# Shaping a minibinder against a Streptomyces amidohydrolase family protein

On a nicotinamide-nucleotide amidohydrolase family protein from Streptomyces, a helix near the end of the chain lies beside a beta strand. Together they expose a hydrophobic patch bordered by charged side chains, and this was the surface covered by a 64-residue minibinder.

Target sequence: MTEAARVLALLAERGQTLAVAESLTGGLVAAELTGVPGASASFRGSVTAYATALKHELLGVDEALLAERGAVDPEVASQMAAGVRARLGADWGIATTGVAGPDPQDGQPVGTVYVAVAGPAGTVAGSAGEASPTGSPAGSRAGSPTGKVVPLRLNGDRGEIRRESVRIVLALLHGELSGNARAQDTEQNGGN

Starting binder: DDDDDDIDYAVIRIIDPDGTEQVYIVRYNKSLEPTEENLVYYPDPTPEQRERVLRELRELLRRQ

Predicted complex (target, then binder):
């Protein structure tokens, strides 16, 4: 069973939906998801915000942030995930942005990639290993969406970097849906 | 590729004493015993946290 199939099965069990924001992966995340029969039960859609300005225009990523740090940045990835989640009305949003090569971009070497996930209110709050400067967005009220971002340093050519980014963002989402081992053990032992 | 067929990813969550959750994605070979030498971590953990992540990964894989 593919990672996409595992994620979609978990979303279906929860009755939850997913939206995807892509940059360097160019639609490959969405393609992996829609290759699974029955994906439409959970997958709502995707936005390929490939040009830097479109990250603001389509997903609401902060313009000052983009002007200061460019598109290859952990906070940009975090805002892309949160933005696509909100814009497409999904329970979960995931995002990819980075440098597939062959040339560096935004002052970042080839293989620099950020993957992010934004979940619904009441999920695990906090920062993913403090990889981003602040961790989760400022949650000013109970039930605010939470998110995690993971920095990657991938090797390989353009195609390999794009494919690995797809696998890793889906694994990140899988981990959010499964929780830790304790959550899986509860469901296996007849949690409902 | 042969390596891709054996390669998988695990998500390991570590909760610090202050309650902050840290998340690591660990790339590992399903056919090998995980060791400090055969894993790739995203992000890179500190030496102390690397030991915790490896322990949690071994626990996770033993239960599967």

All structures here were computed, and each effect reflects how a predicted interface was rated, with nothing measured in the lab.

At the start, the binder laid its three-stranded sheet across the patch, with its Tyr9, Ile25 and Tyr42 gathered around the target's Ile168. A script then chose mutations and applied them to the template, meaning the best design up to that point.

Design 1. Arg13→Glu gave a far better predicted binder and became the template. On the binder's first strand, arginine had rested against target Gly179, close to the like charge of Lys148. In a shifted pose, glutamate formed salt bridges with target Lys148 and Arg182, a hydrogen bond to Asn180, and backbone hydrogen bonds with Ala181 and Ala183. Turning repulsion into attraction probably outweighed the cost of lying near the target's Glu176.

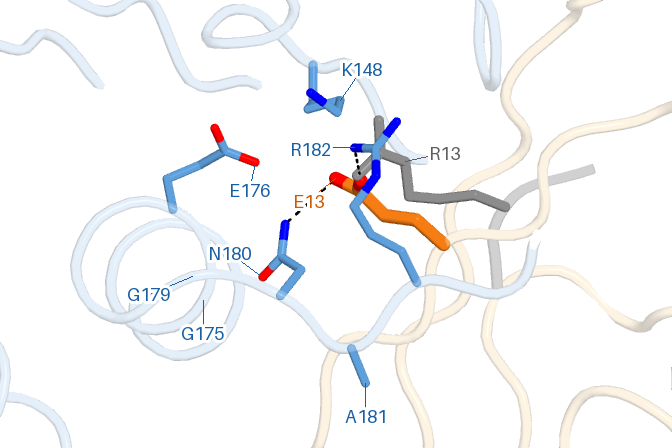
Arg13→Glu, with the old side chain in gray, the new one in orange, and target residues including Lys148, Glu176 and Arg182 in blue. Here and below, any dashes link polar atoms that lie close in one sampled model; the description keeps to bonds found in a majority of the models.

Design 2. With Val11→Ala and Ile15→Thr, both on the first strand, the modelled interface improved, and the pair was kept. Valine had leaned on target Gly175 and Asn180, which alanine only grazed. Ile15 had touched target Gln184 and paired its backbone with Ala183 and Asp185, while threonine held no lasting contact. The pose shifted and binder Ile25 reached target Ala171, but the contacts, mostly losses, do not readily explain the gain.

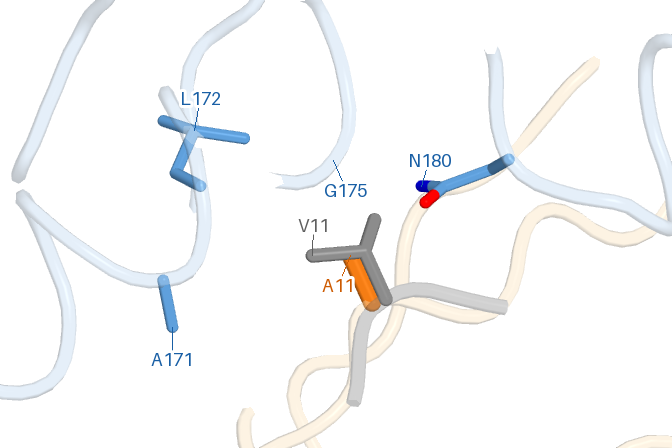
Val11→Ala beside target Ala171, Leu172, Gly175 and Asn180.

Design 3. Glu21→Arg and Val23→Asp, on the second strand, scored about level with the template, which stayed in place. Neither residue at position 21 engaged the target consistently. Valine had lain against target Lys148 and Val150, and aspartate gave up Val150 while adding a salt bridge to Lys148. The two effects may have cancelled.

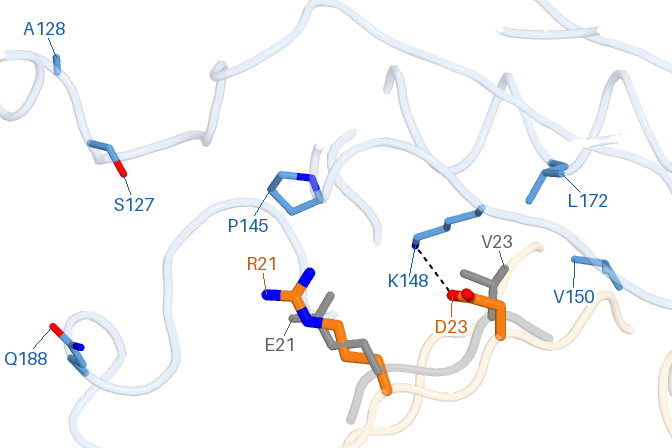
Val23→Asp and Glu21→Arg, with target residues including Lys148, Val150 and Leu172.

Design 4. The second-strand pair Gln22→Asp and Ile25→Ser scored far below the template. The binder could no longer be placed reliably on the target. Gln22 had lacked a regular partner, whereas Ile25 had nestled among target Val150, Ile168, Ala171 and Leu172. A small polar serine in that hydrophobic cluster is the likelier cause, although the mutations were not separated.

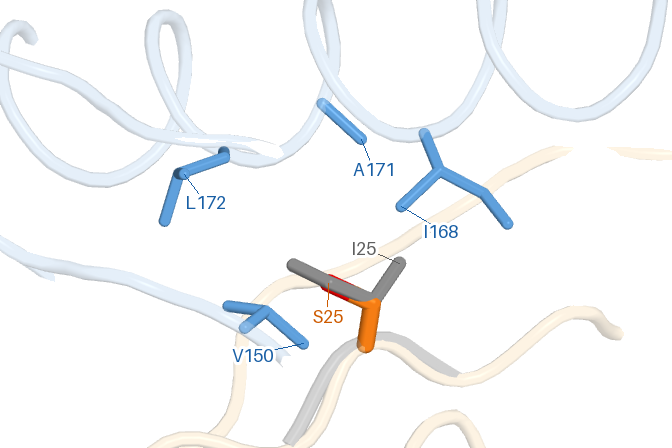
Ile25→Ser laid onto the template's pose, with target Val150, Ile168, Ala171 and Leu172.

Design 5. Tyr42→His, on the third strand, made little difference and was not adopted. Tyrosine had covered target Leu152, Leu154 and Ile168 and hydrogen-bonded to Glu164. Histidine retained only Leu152, while the binder shifted and its Ile7 gained a backbone hydrogen bond to target Arg167. A smaller ring apparently sufficed, perhaps helped by that adjustment.

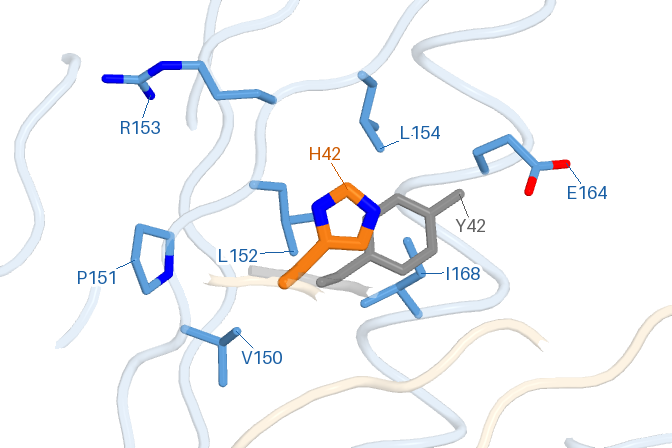
Tyr42→His near target Leu152, Leu154, Glu164 and Ile168.

Design 6. Ile12→Asp produced a poorer predicted binder. This first-strand isoleucine had only brushed target Arg182, and aspartate found no stable partner, so the contacts explain little. Isoleucine suits beta strands much better than aspartate does, and the mutation may have unsettled the strand next to the binder's Glu13.

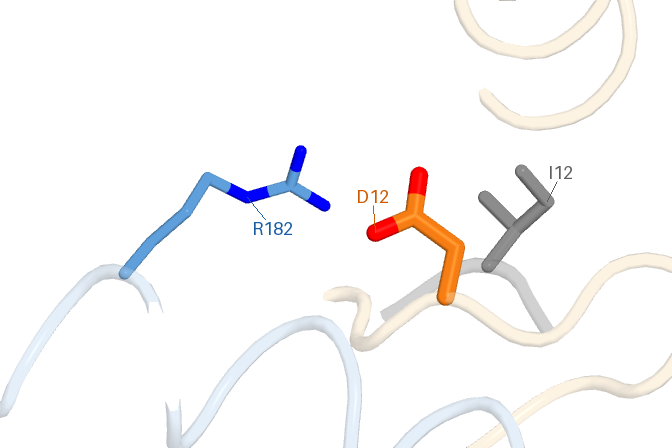
Ile12→Asp with target Arg182.

Design 7. After Arg27→His, the modelled interface deteriorated sharply. Arginine had reached from the second strand to form a salt bridge with target Glu164. The binder now took a different pose, with histidine against target Ala171 and His174 and hydrogen-bonded to the Ala171 backbone. Shorter and mostly uncharged, histidine probably could not replace a charge pair that had helped position the sheet.

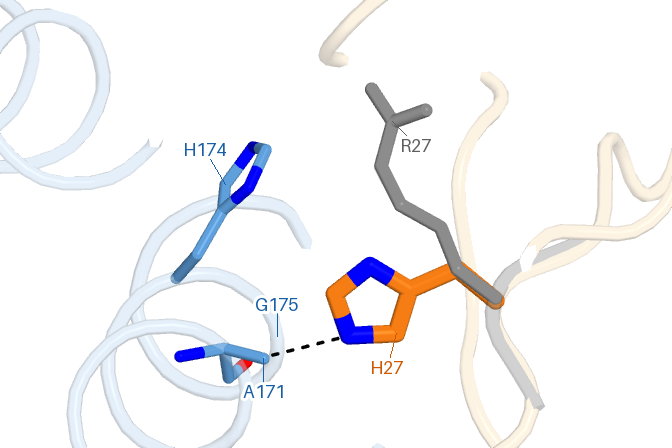
Arg27→His with the old binder laid onto the new pose, beside target Ala171, His174 and Gly175.

Design 8. Ile25→Leu made a much poorer predicted binder. Leucine still met target Val150, Ile168 and Leu172, but it lost Ala171 and the pose shifted. The two side chains are equal in size and similarly hydrophobic, differing in where they branch. One lost contact seems little for such a drop, which suggests that exact shape mattered here.

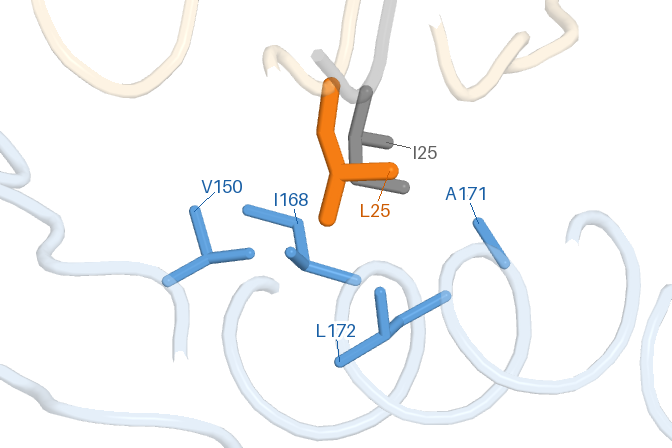
Ile25→Leu among target Val150, Ile168, Ala171 and Leu172.

Design 9. Asp8→Tyr, on the first strand, scored below the template. Aspartate had formed a salt bridge with target Arg6 while sitting near the like charge of Glu3. Tyrosine lay against Arg6 and hydrogen-bonded to it. The charge pair seems to have been worth more than this neutral contact, even with Glu3 nearby.

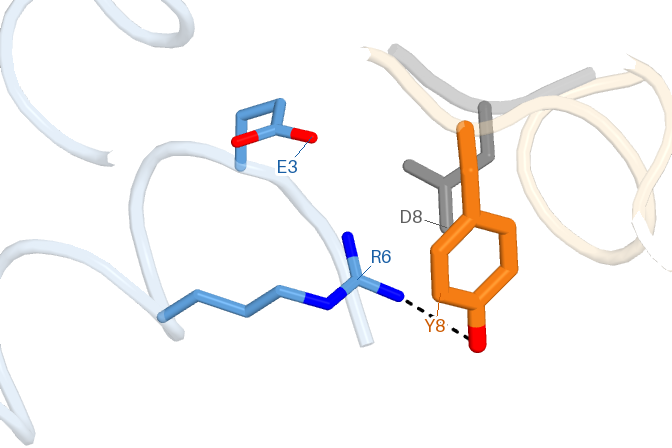
Asp8→Tyr beside target Glu3 and Arg6.

Design 10. With Tyr42→Ser, the design fell far below the template. Serine only skimmed target Val150, Pro151 and Leu152 in a shifted pose, giving up tyrosine's contacts with Leu154, Glu164 and Ile168. Histidine had lost those too without penalty, so the difference may lie in having a ring large enough to rest firmly on Leu152.

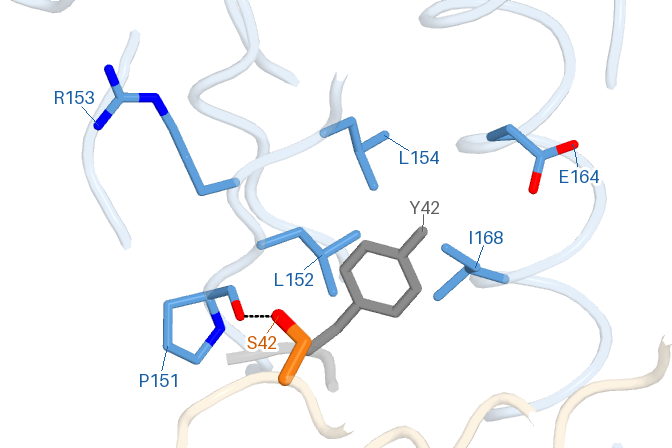
Tyr42→Ser with target Pro151, Leu152, Leu154, Glu164 and Ile168.

Design 11. Asp8→Ser came with Arg27→Met, and the modelled interface deteriorated greatly. The salt bridges to target Arg6 and Glu164 both vanished, neither new residue held a contact, and the binder shifted. The individual costs cannot be separated, but the result agrees with designs 7 and 9, where replacing either charged residue alone was unfavorable.

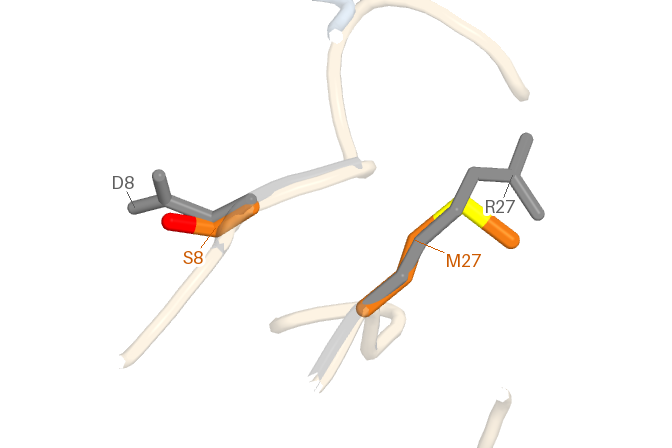
Asp8→Ser and Arg27→Met with the old binder laid onto the new pose and no target residue close enough to draw.

Design 12. Pro17→Lys in a loop and Arg52→Leu on the second helix scored above the template and were carried forward. Neither original residue had a persistent contact. Lysine now lay against target Asp185 and Thr186, and leucine against Asp185. As the pose shifted, binder Glu13 regained its salt bridge to target Arg182 and its backbone bonds with Ala181 and Ala183. A fuller hold on the target's C-terminal stretch plausibly explains the gain, though neither mutation can take sole credit.

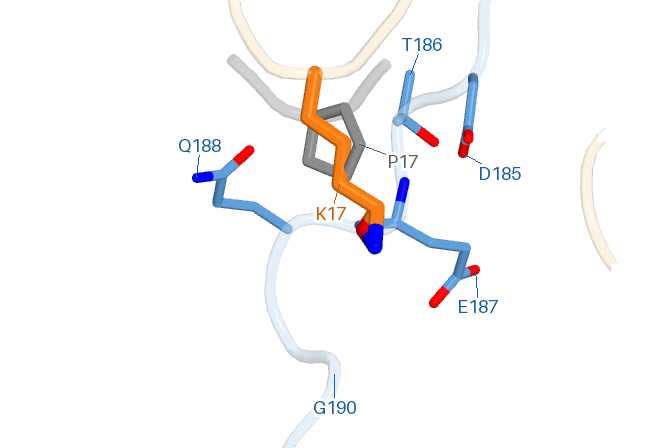
Pro17→Lys near target Asp185, Thr186 and Glu187.

Design 13. Combining Glu13→Arg with Lys17→Asp yielded a far poorer predicted binder. No dependable pose emerged, so the new contacts are unknown. In the template's arrangement, arginine would face glutamate's former partners, target Lys148 and Arg182, and aspartate would replace lysine beside target Asp185. Repulsion at either site could have contributed.

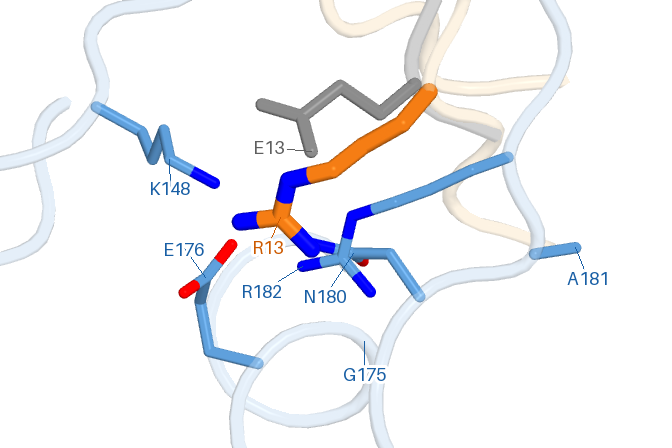
Glu13→Arg laid onto the template's pose, with target Lys148, Glu176 and Arg182.

Design 14. Asp3→Asn together with Glu13→Arg scored far below the template. Position 3, on the first helix, had no regular contact before or after. Arg13 formed a salt bridge with target Glu176 and a hydrogen bond to the Gly175 backbone, but lost glutamate's two salt bridges and its backbone pairing with Ala181 and Ala183. Read alongside design 1, this points to position 13 as the probable cause.

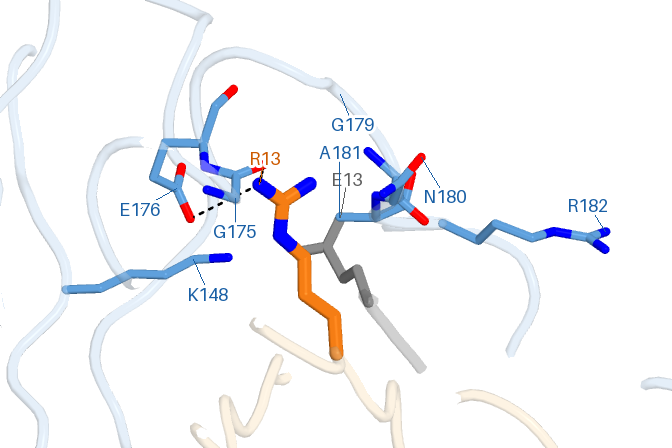
Glu13→Arg among target Lys148, Gly175, Glu176 and Arg182.

Design 15. Asp16→Ser and Lys17→Ser, where the first strand runs into a loop, came out roughly even with the template and were not kept. Position 16 lightly touched target Asp185 either way. Ser17 merely grazed Asp185 and lost Thr186, suggesting that the lysine side chain was dispensable.

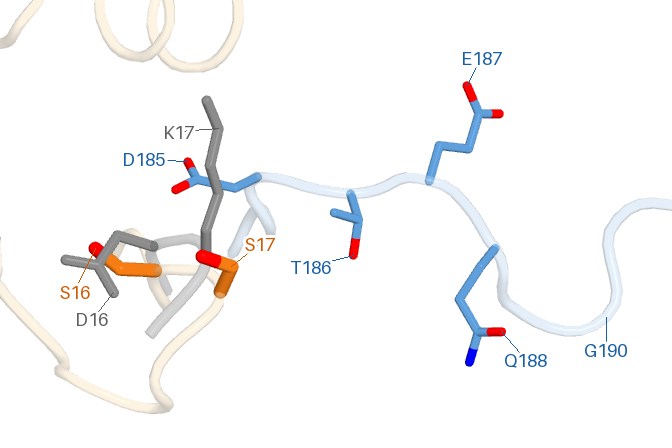
Lys17→Ser and Asp16→Ser near target Asp185, Thr186 and Glu187.

Design 16. Glu48→Arg and Val53→Leu, both on the second helix, gave a better predicted binder, which became the template. Glu48 had made no sustained contact, whereas arginine lay against target Glu187. Position 53 engaged the target in neither form. A positive charge beside Glu187 could have helped, but no salt bridge appeared, and leucine might instead have acted within the binder.

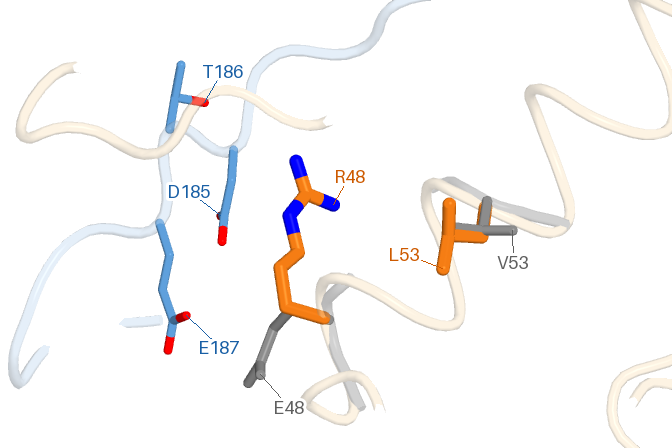
Glu48→Arg and Val53→Leu with target Asp185, Thr186 and Glu187.

Design 17. With Ile12→Thr and Arg48→Val, the modelled interface rated about the same, and the template stood. Threonine preserved isoleucine's contact with target Ala181, and valine preserved arginine's with Glu187. Threonine shares isoleucine's strand-friendly branching, which the aspartate of design 6 lacked. The result also suggests that position 48 did not require a positive charge.

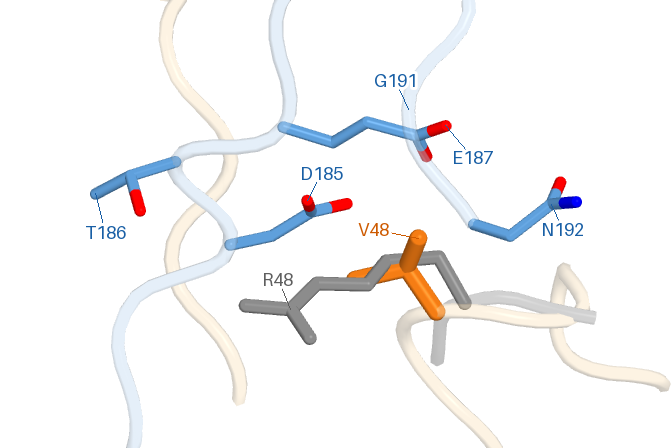
Arg48→Val near target Asp185, Thr186 and Glu187.

The best overall was design 16, a far better predicted binder than the start, with a confidently modelled interface. It carried Val11→Ala, Arg13→Glu, Ile15→Thr, Pro17→Lys, Glu48→Arg, Arg52→Leu and Val53→Leu.

Final binder: DDDDDDIDYAAIEITDKDGTEQVYIVRYNKSLEPTEENLVYYPDPTPRQRELLLRELRELLRRQ

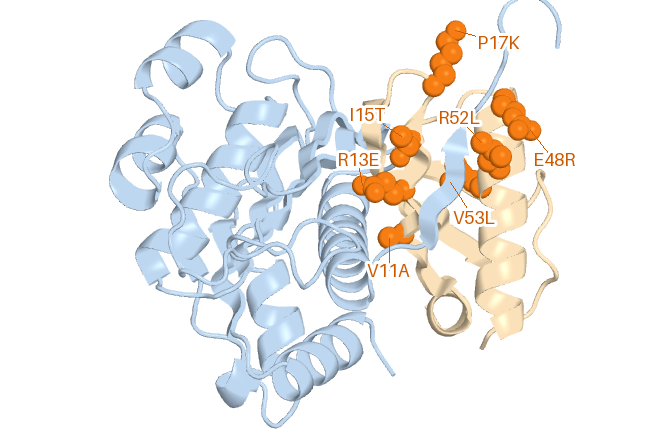
The whole final complex, with the target in pale blue, the binder in pale orange, and side chains that differ from the start as orange spheres.

Against this target, the predictions favor a closely fitted hydrophobic center. Binder position 25 did best as isoleucine, set among target Val150, Ile168, Ala171 and Leu172, and position 42 as a ring, tyrosine or histidine, over target Leu152. The binder's Tyr9 also lay along the target helix, though it was never varied.

Around that center, the predictions favor complementary charges: binder Glu13 facing target Lys148 and Arg182, binder Asp8 facing target Arg6, and binder Arg27 facing target Glu164. They also appear to reward backbone pairing with the target's C-terminal stretch, where binder residues 13, 15 and 17 ended up bonded to Ala181, Ala183 and Asp185, with the second helix alongside. Side chains at binder positions 16, 17, 21, 23 and 48 had more freedom. The changes to avoid, on these predictions, are a positive charge at 13, loss of the charge at 8 or 27, aspartate at 12, a small polar residue at 42, and even a modest change of shape at 25.